Designing a minibinder against a CBS domain-containing protein

The surface covered by the binder is a mostly helical patch, edged by a short loop, on a CBS domain-containing protein from Myxococcota. Every structure and outcome here comes from prediction, and none from experiment.

Target sequence: MSADLSETATAVARRMREFRVGCVVVTQGARAIGILTDRDLVLRVMADALEPEKTLVSEIVTYDPTTLQQSDSIETALRLMRERGVRRLPIVRYDGKVTGIVTADDLTVLLAEELADLGAGIQHNVESTESR

Starting binder, 80 residues: SEYSEDELRRIKEKAVALWSEEFGDGDYEEEVERFKEMEDYSEIADALRYAARLFAKRGKTEFAEIFEMAAEVFEIVASQ

Predicted complex (target, then binder):
Amino acid sequence: MSADLSETATAVARRMREFRVGCVVVTQGARAIGILTDRDLVLRVMADALEPEKTLVSEIVTYDPTTLQQSDSIETALRLMRERGVRRLPIVRYDGKVTGIVTADDLTVLLAEELADLGAGIQHNVESTESR
Amino acid sequence: SEYSEDELRRIKEKAVALWSEEFGDGDYEEEVERFKEMEDYSEIADALRYAARLFAKRGKTEFAEIFEMAAEVFEIVASQ
């Protein structure tokens, strides 16, 4: 889900509600230039008593977000989240187009599944990879 | 994607099971029981890294890597 610098905070908040997301990637063309979260709307608009219908994304966005490429590993994602103090990273293609967002919650679910696989004894031995 | 304390609890429960299965009949039974009772996310992260080192010493590289990544998840959540 994306937004553009000229949109209002209200428009973005409604989009977050409609699509049930807590975060949007801010784009210029197809290129990711920023990130804006529901927490940012609370802290940068509501707490500062700004008018949401007059406040532009350009005034409240976090510019130059750390991004992932589709080929990046879970380990890389977790390291970047920790190093940059963020819970969300936009995913971009090699051509710079935004394809999605990965969250710490997504990685938590994935790790729970990997741990379950190891515990169930269905670890397909790395050298064998699987009984195909 | 929602923040889920349930998912973190599931990770911890699975980690307890794996740690117990590999080490629970030896010198680490008390450490596993201590970990099972931990509630602070930073302490849980530290314990997961400790367990990762134990798995690594036994050549269980895949387990060690996953325990390290689980520790990172708990650290990320603890810091935010």

Each step mutates the reference, meaning the best design so far. Mutations are always in the binder, and target residues are marked as such.

1. Q: Is E7L/A70S a predicted improvement over the starting design? A: Yes, and it becomes the reference. The start has no reliable docked position. Now L7, in helix 1, rests on target T108 and V109, while S70, in helix 4, grazes target L111 and L115. Leucine plausibly suits this nonpolar spot better than glutamate, though either mutation could contribute.

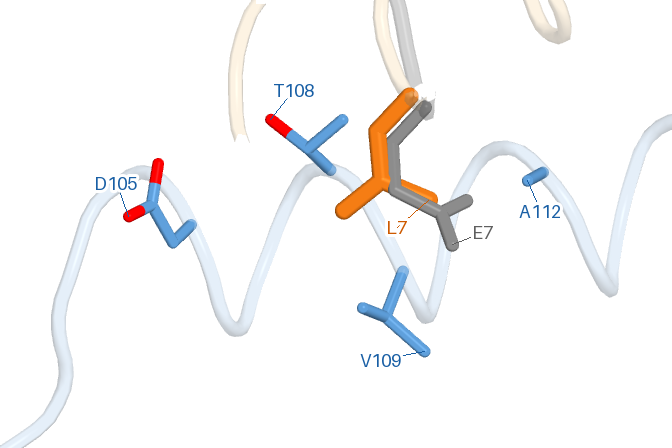
E7L near target D105, T108, V109 and A112, with the old side chain gray, the new one orange and the target blue. Dashes in these pictures mark polar contacts in a single prediction; some don't hold up in repeat predictions, and the text doesn't count them.

2. Q: Is the modelled interaction reinforced by I11W/V73W? A: No, it is badly undermined. I11 lay against target T108, A112 and L115, and V73 against target L78 and L111. The variant cannot be placed with confidence, perhaps because tryptophan overfills these sites.

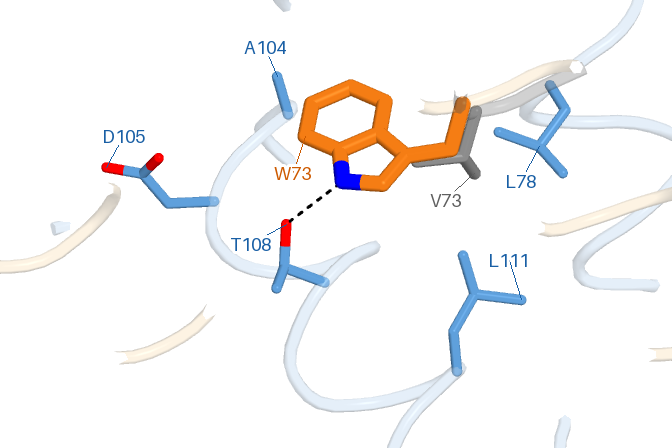
V73W near target L78, A104, T108 and L111.

3. Q: After F63R/E65Y, does predicted binding go down? A: Yes, sharply. F63 covered target L118 and I122, while E65 sat near the like charge of target E75. No dependable pose remains. Putting a charge on the hydrophobic contact may outweigh any relief from repulsion.

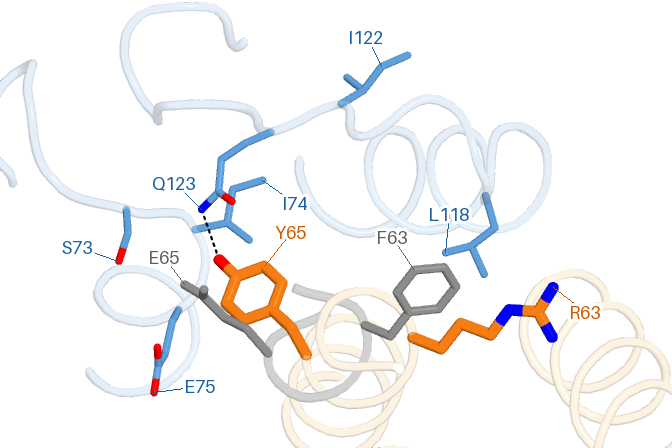
F63R/E65Y near target E75, L118 and I122.

4. Q: Does M69F/E75D improve on the reference in the prediction? A: No, it is a long step backward. M69 nestled among target I74, E75, L78 and L111, and the binder's E75 formed a salt bridge with target R82. Docking becomes uncertain; a rigid ring may fit less well than flexible methionine.

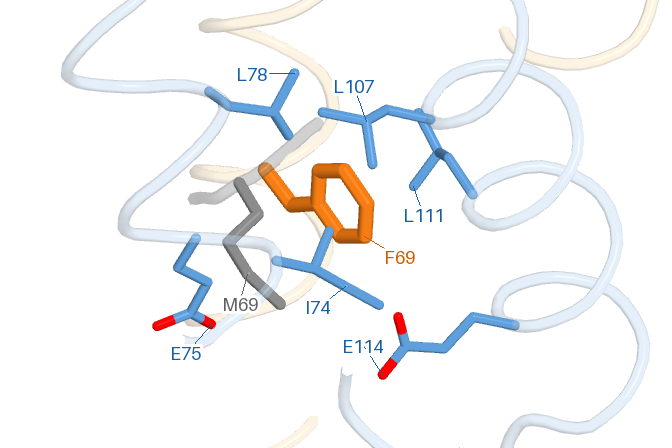
M69F near target I74, E75, L78 and L111.

5. Q: Is F63Y/I66F expected to strengthen the interaction? A: No, it weakens it greatly. F63 touched target L118 and I122, and I66 touched target E114, L115 and L118. The pose is now unreliable, with the added hydroxyl and the added bulk both possible causes.

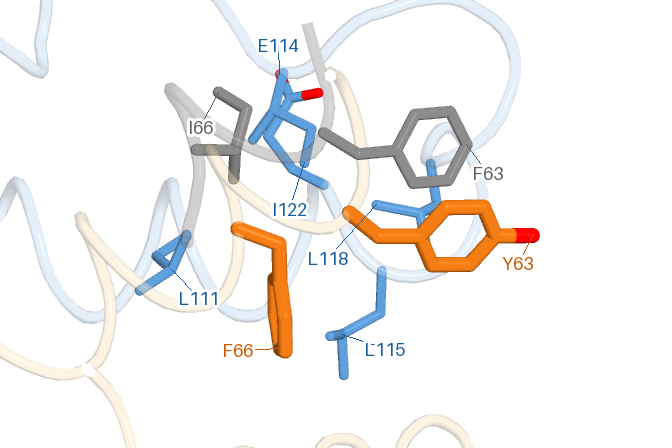
F63Y/I66F near target E114, L115, L118 and I122.

6. Q: Does computed binding fall with S4I/E75T? A: Yes, it falls. S4 made a hydrogen bond to target D105, which isoleucine's side chain cannot do, and threonine lacks the charge that paired the binder's E75 with target R82. No trustworthy pose emerges.

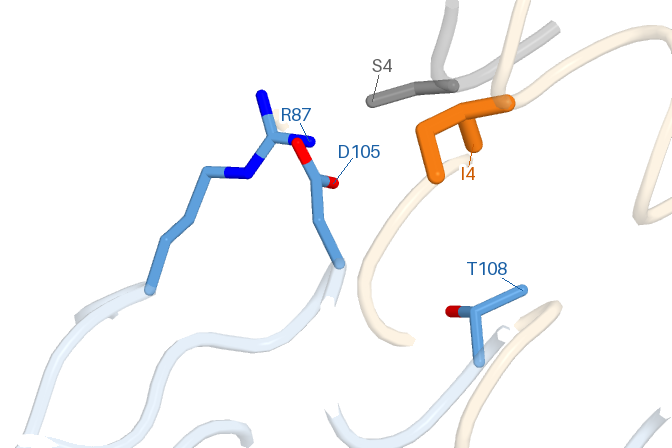
S4I near target R87, D105 and T108.

7. Q: Is E62R/E65R predicted to beat the reference? A: Yes, and both mutations carry forward. In helix 4, R62 keeps the contact with target L118 and adds a salt bridge to target E114. R65 turns a like-charge encounter with target E75 into a salt bridge. Matching these acids seems to outweigh contacts lost elsewhere, at binder I11, K14 and Q80.

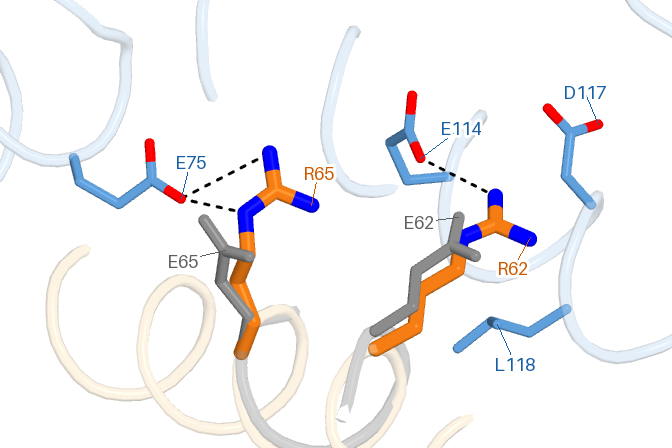
E62R/E65R near target E75, E114, D117 and L118.

8. Q: Is the interaction likely to be reinforced by M69S/V73G? A: No, it is likely much weaker. M69 and V73 both pressed on target L78 and L111. Such small replacements probably leave that hydrophobic patch uncovered, and glycine can destabilize a helix. The binder finds no convincing placement.

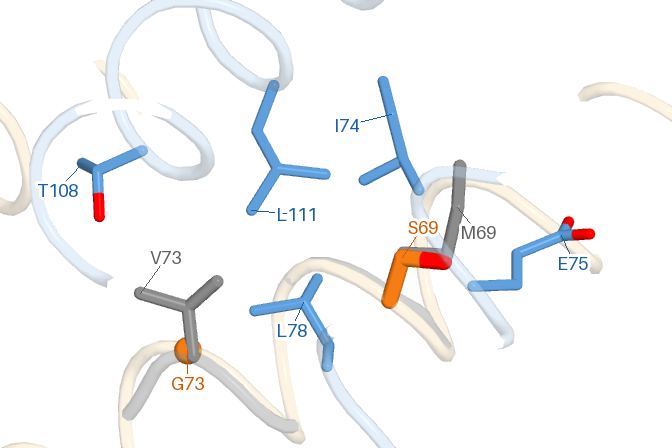
M69S/V73G near target I74, L78, T108 and L111.

9. Q: After K14L/V77L, does predicted binding drop? A: No, it rises, giving a new reference. L14 meets target L115 and A116 as lysine did, but without bringing a charge to nonpolar neighbors. L77 leans on target R87, which valine only brushed. Binder E21 and F67 also gain contacts, with target I122 and L115 respectively.

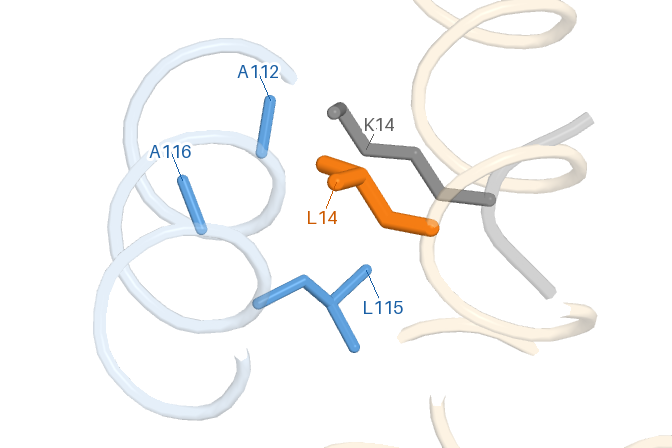
K14L near target A112, L115 and A116.

10. Q: Is L18W/M69F an improvement in modelled binding? A: No, it is far worse. W18 keeps target L118 but trades packing on target L115 for a hydrogen bond to its backbone. F69 loses methionine's contact with target I74, and the recent gains at binder E21 and F67 vanish. The rings may disturb how the helices sit.

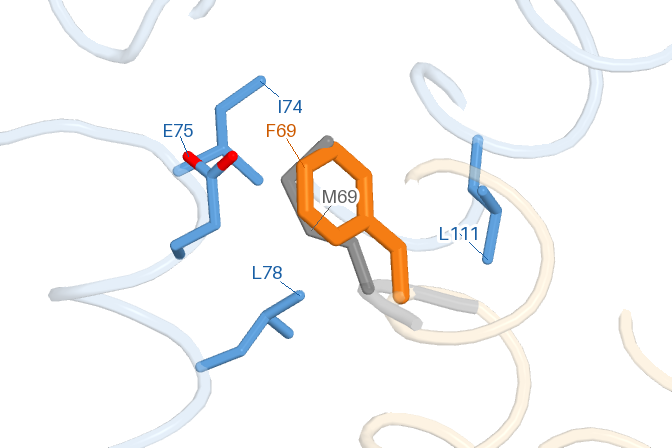
M69F near target I74, E75, L78 and L111.

11. Q: Does I66V/S70F reinforce the predicted interaction? A: No, it undermines it. V66 keeps isoleucine's partners, and F70 presses on target L111, A112 and L115, where serine made only glancing contact. However, binder I11 loses target L115 and binder V73 loses target L111, suggesting that the ring crowds out its neighbors.

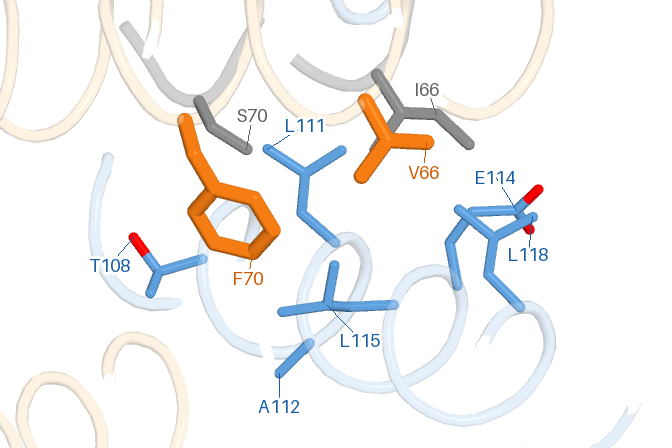
I66V/S70F near target L111, A112, E114, L115 and L118.

12. Q: Is binding expected to decline with L14F/M69R? A: Yes, steeply. L14 lay on target L115 and A116, and M69 on the patch around target I74, L78 and L111. No credible pose survives. Arginine probably suits that patch poorly, despite target E75 nearby, though F14 may share the blame.

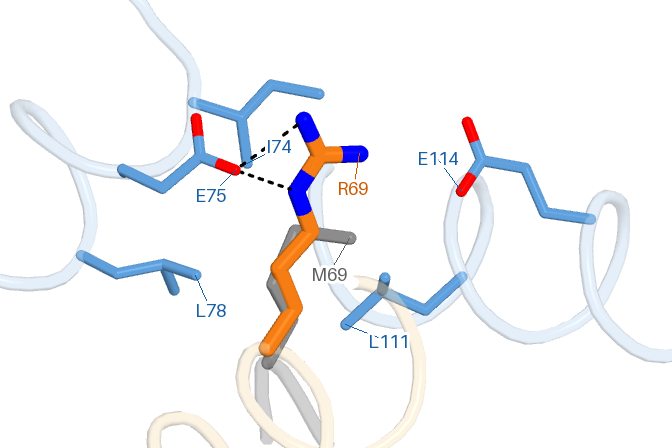
M69R near target I74, E75, L78 and L111.

13. Q: Is R65K/V73Y a computed improvement? A: No, it is a large setback. K65 preserves the salt bridge to target E75. Y73 keeps valine's contacts with target T108 and L111, adds target L78 and A104, and hydrogen-bonds to target T108. These contacts do not explain the loss, although strain from the larger residue is possible.

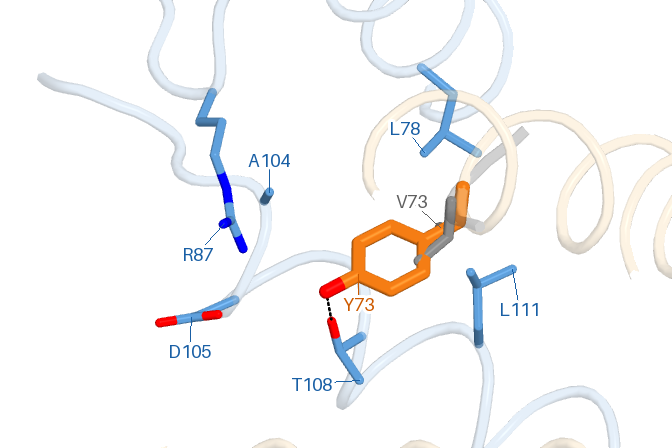
V73Y near target L78, A104, T108 and L111.

14. Q: Is the interaction likely to be strengthened by A17E/I66V? A: No, it is likely about unchanged, so the reference stays. Position 17 makes no lasting target contact either way, and V66 still meets target E114, L115 and L118. Valine's apparent harmlessness here points to S70F as the problem in step 11.

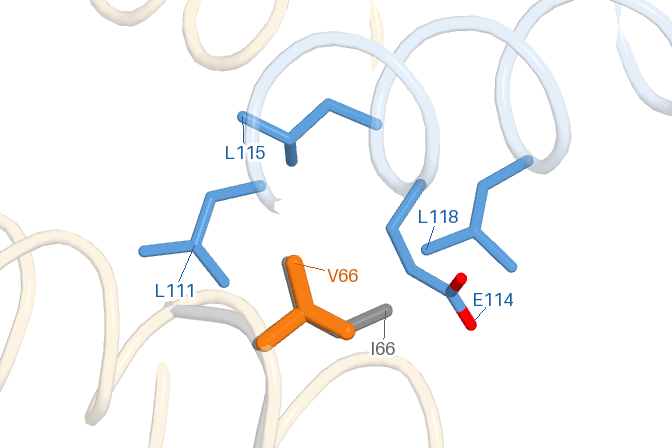
I66V near target E114, L115 and L118.

15. Q: After Y3W/L18S, does modelled binding go down? A: Yes, it does. W3 lies against target D105 and V109, more contact than tyrosine made. But L18 covered target L115 and L118, whereas S18 only skims the former, and binder I11 and V73 each lose a contact. Lost hydrophobic cover is a plausible cause.

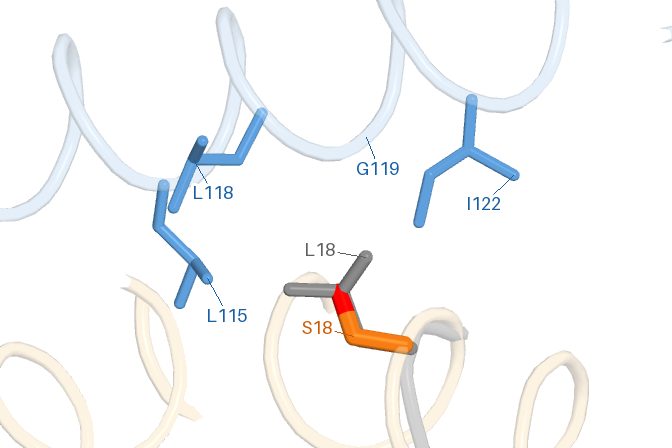
L18S near target L115, L118, G119 and I122.

16. Q: Does I11L/D27E improve predicted binding? A: Yes, and it becomes the reference. L11 retains target T108, A112 and L115 and also reaches target L111. Binder L7 gains target D105, and binder L77 gains target A104. Loop position 27 has no persistent target contact before or after, so leucine's shape is the likelier explanation.

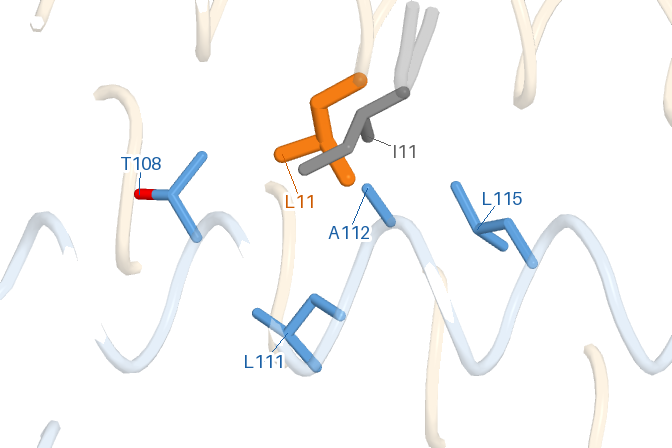
I11L near target T108, L111, A112 and L115.

17. Q: Is I66L/E75T expected to reinforce the interaction? A: No, it leaves it much as it is and is not kept. L66 has isoleucine's partners, while binder T75 touches target R82 without the salt bridge. That bridge looks dispensable here, casting suspicion on S4I in step 6, although the reference then was different.

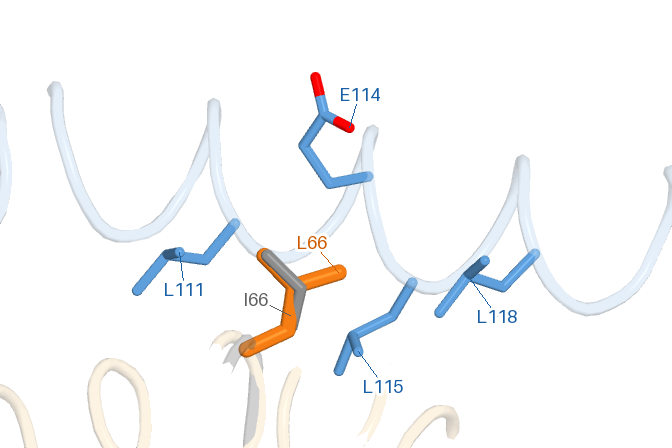
I66L near target E114, L115 and L118.

18. Q: Does predicted binding fall after R49L/E72D? A: No, it stays level, and the reference stands. R49, in helix 3, sat near the like charge of target R82, while L49 makes no consistent contact. D72 keeps the salt bridge to target R82 and the contact with target L78, but packs less on the arginine. Removing the apparent repulsion brings no net gain.

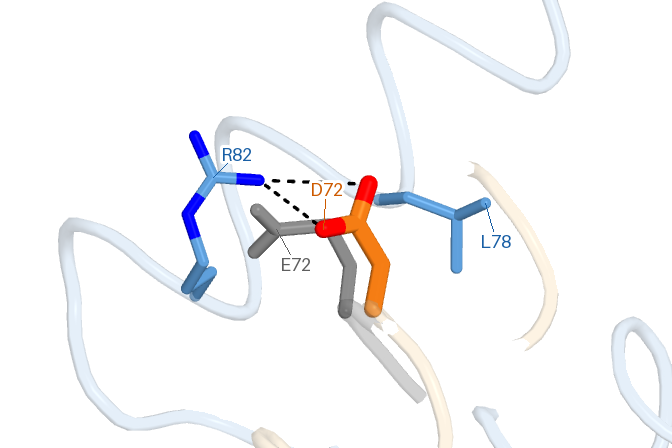
E72D near target L78 and R82.

19. Q: Is L8T/R62F a predicted improvement over the reference? A: No, it is on par and is not adopted. Position 8 only grazes target T108 either way. F62 keeps target L118 but gives up the salt bridge to target E114, and binder Y3, V73 and L77 each lose a contact. The tie suggests that the bridge is not essential.

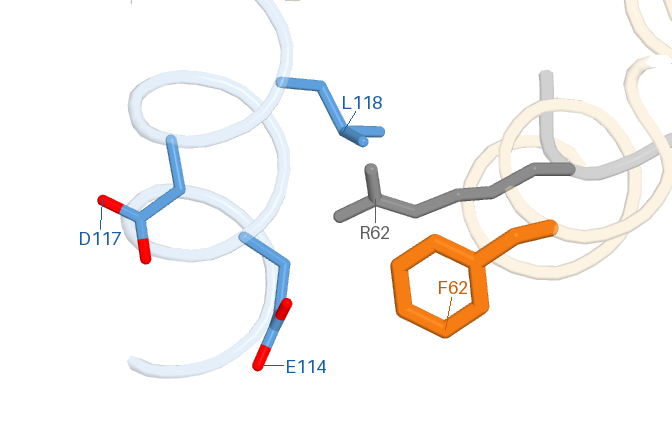
R62F near target E114, D117 and L118.

The best design comes from step 16 and carries E7L/I11L/K14L/D27E/E62R/E65R/A70S/V77L. It has a confident modelled interface and is predicted to bind far better than the start.

Final binder: SEYSEDLLRRLKELAVALWSEEFGDGEYEEEVERFKEMEDYSEIADALRYAARLFAKRGKTRFARIFEMSAEVFEILASQ

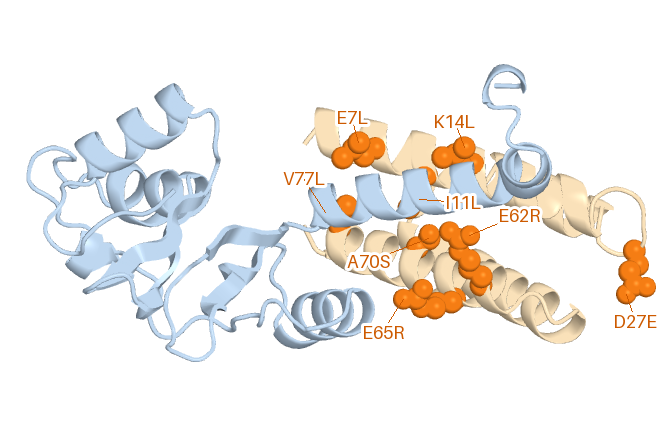
The final complex, with the target pale blue, the binder pale orange and side chains that differ from the start as orange spheres.

What does this target want? Since mutations came in pairs, preferences at single positions are inferences. The predictions favor medium-sized hydrophobic side chains along the stripe from target T108 to L118: leucines at binder 7, 11, 14 and 18, with F63 and an aliphatic residue at 66. They also favor M69 and V73 against the patch around target L78 and L111, a small residue at 70, and L77 beside target R87.

Around the rim, they favor binder S4 facing target D105, R65 facing target E75, and an acid at 72 facing target R82. Binder 62 accepts arginine or phenylalanine, and the salt bridge from binder 75 appears optional.

The predictions argue against acids at binder 62 and 65, shrinking 18, 69 or 73, charges at 63 or 69, and new aromatic rings in the middle of the interface, even when those rings add contacts.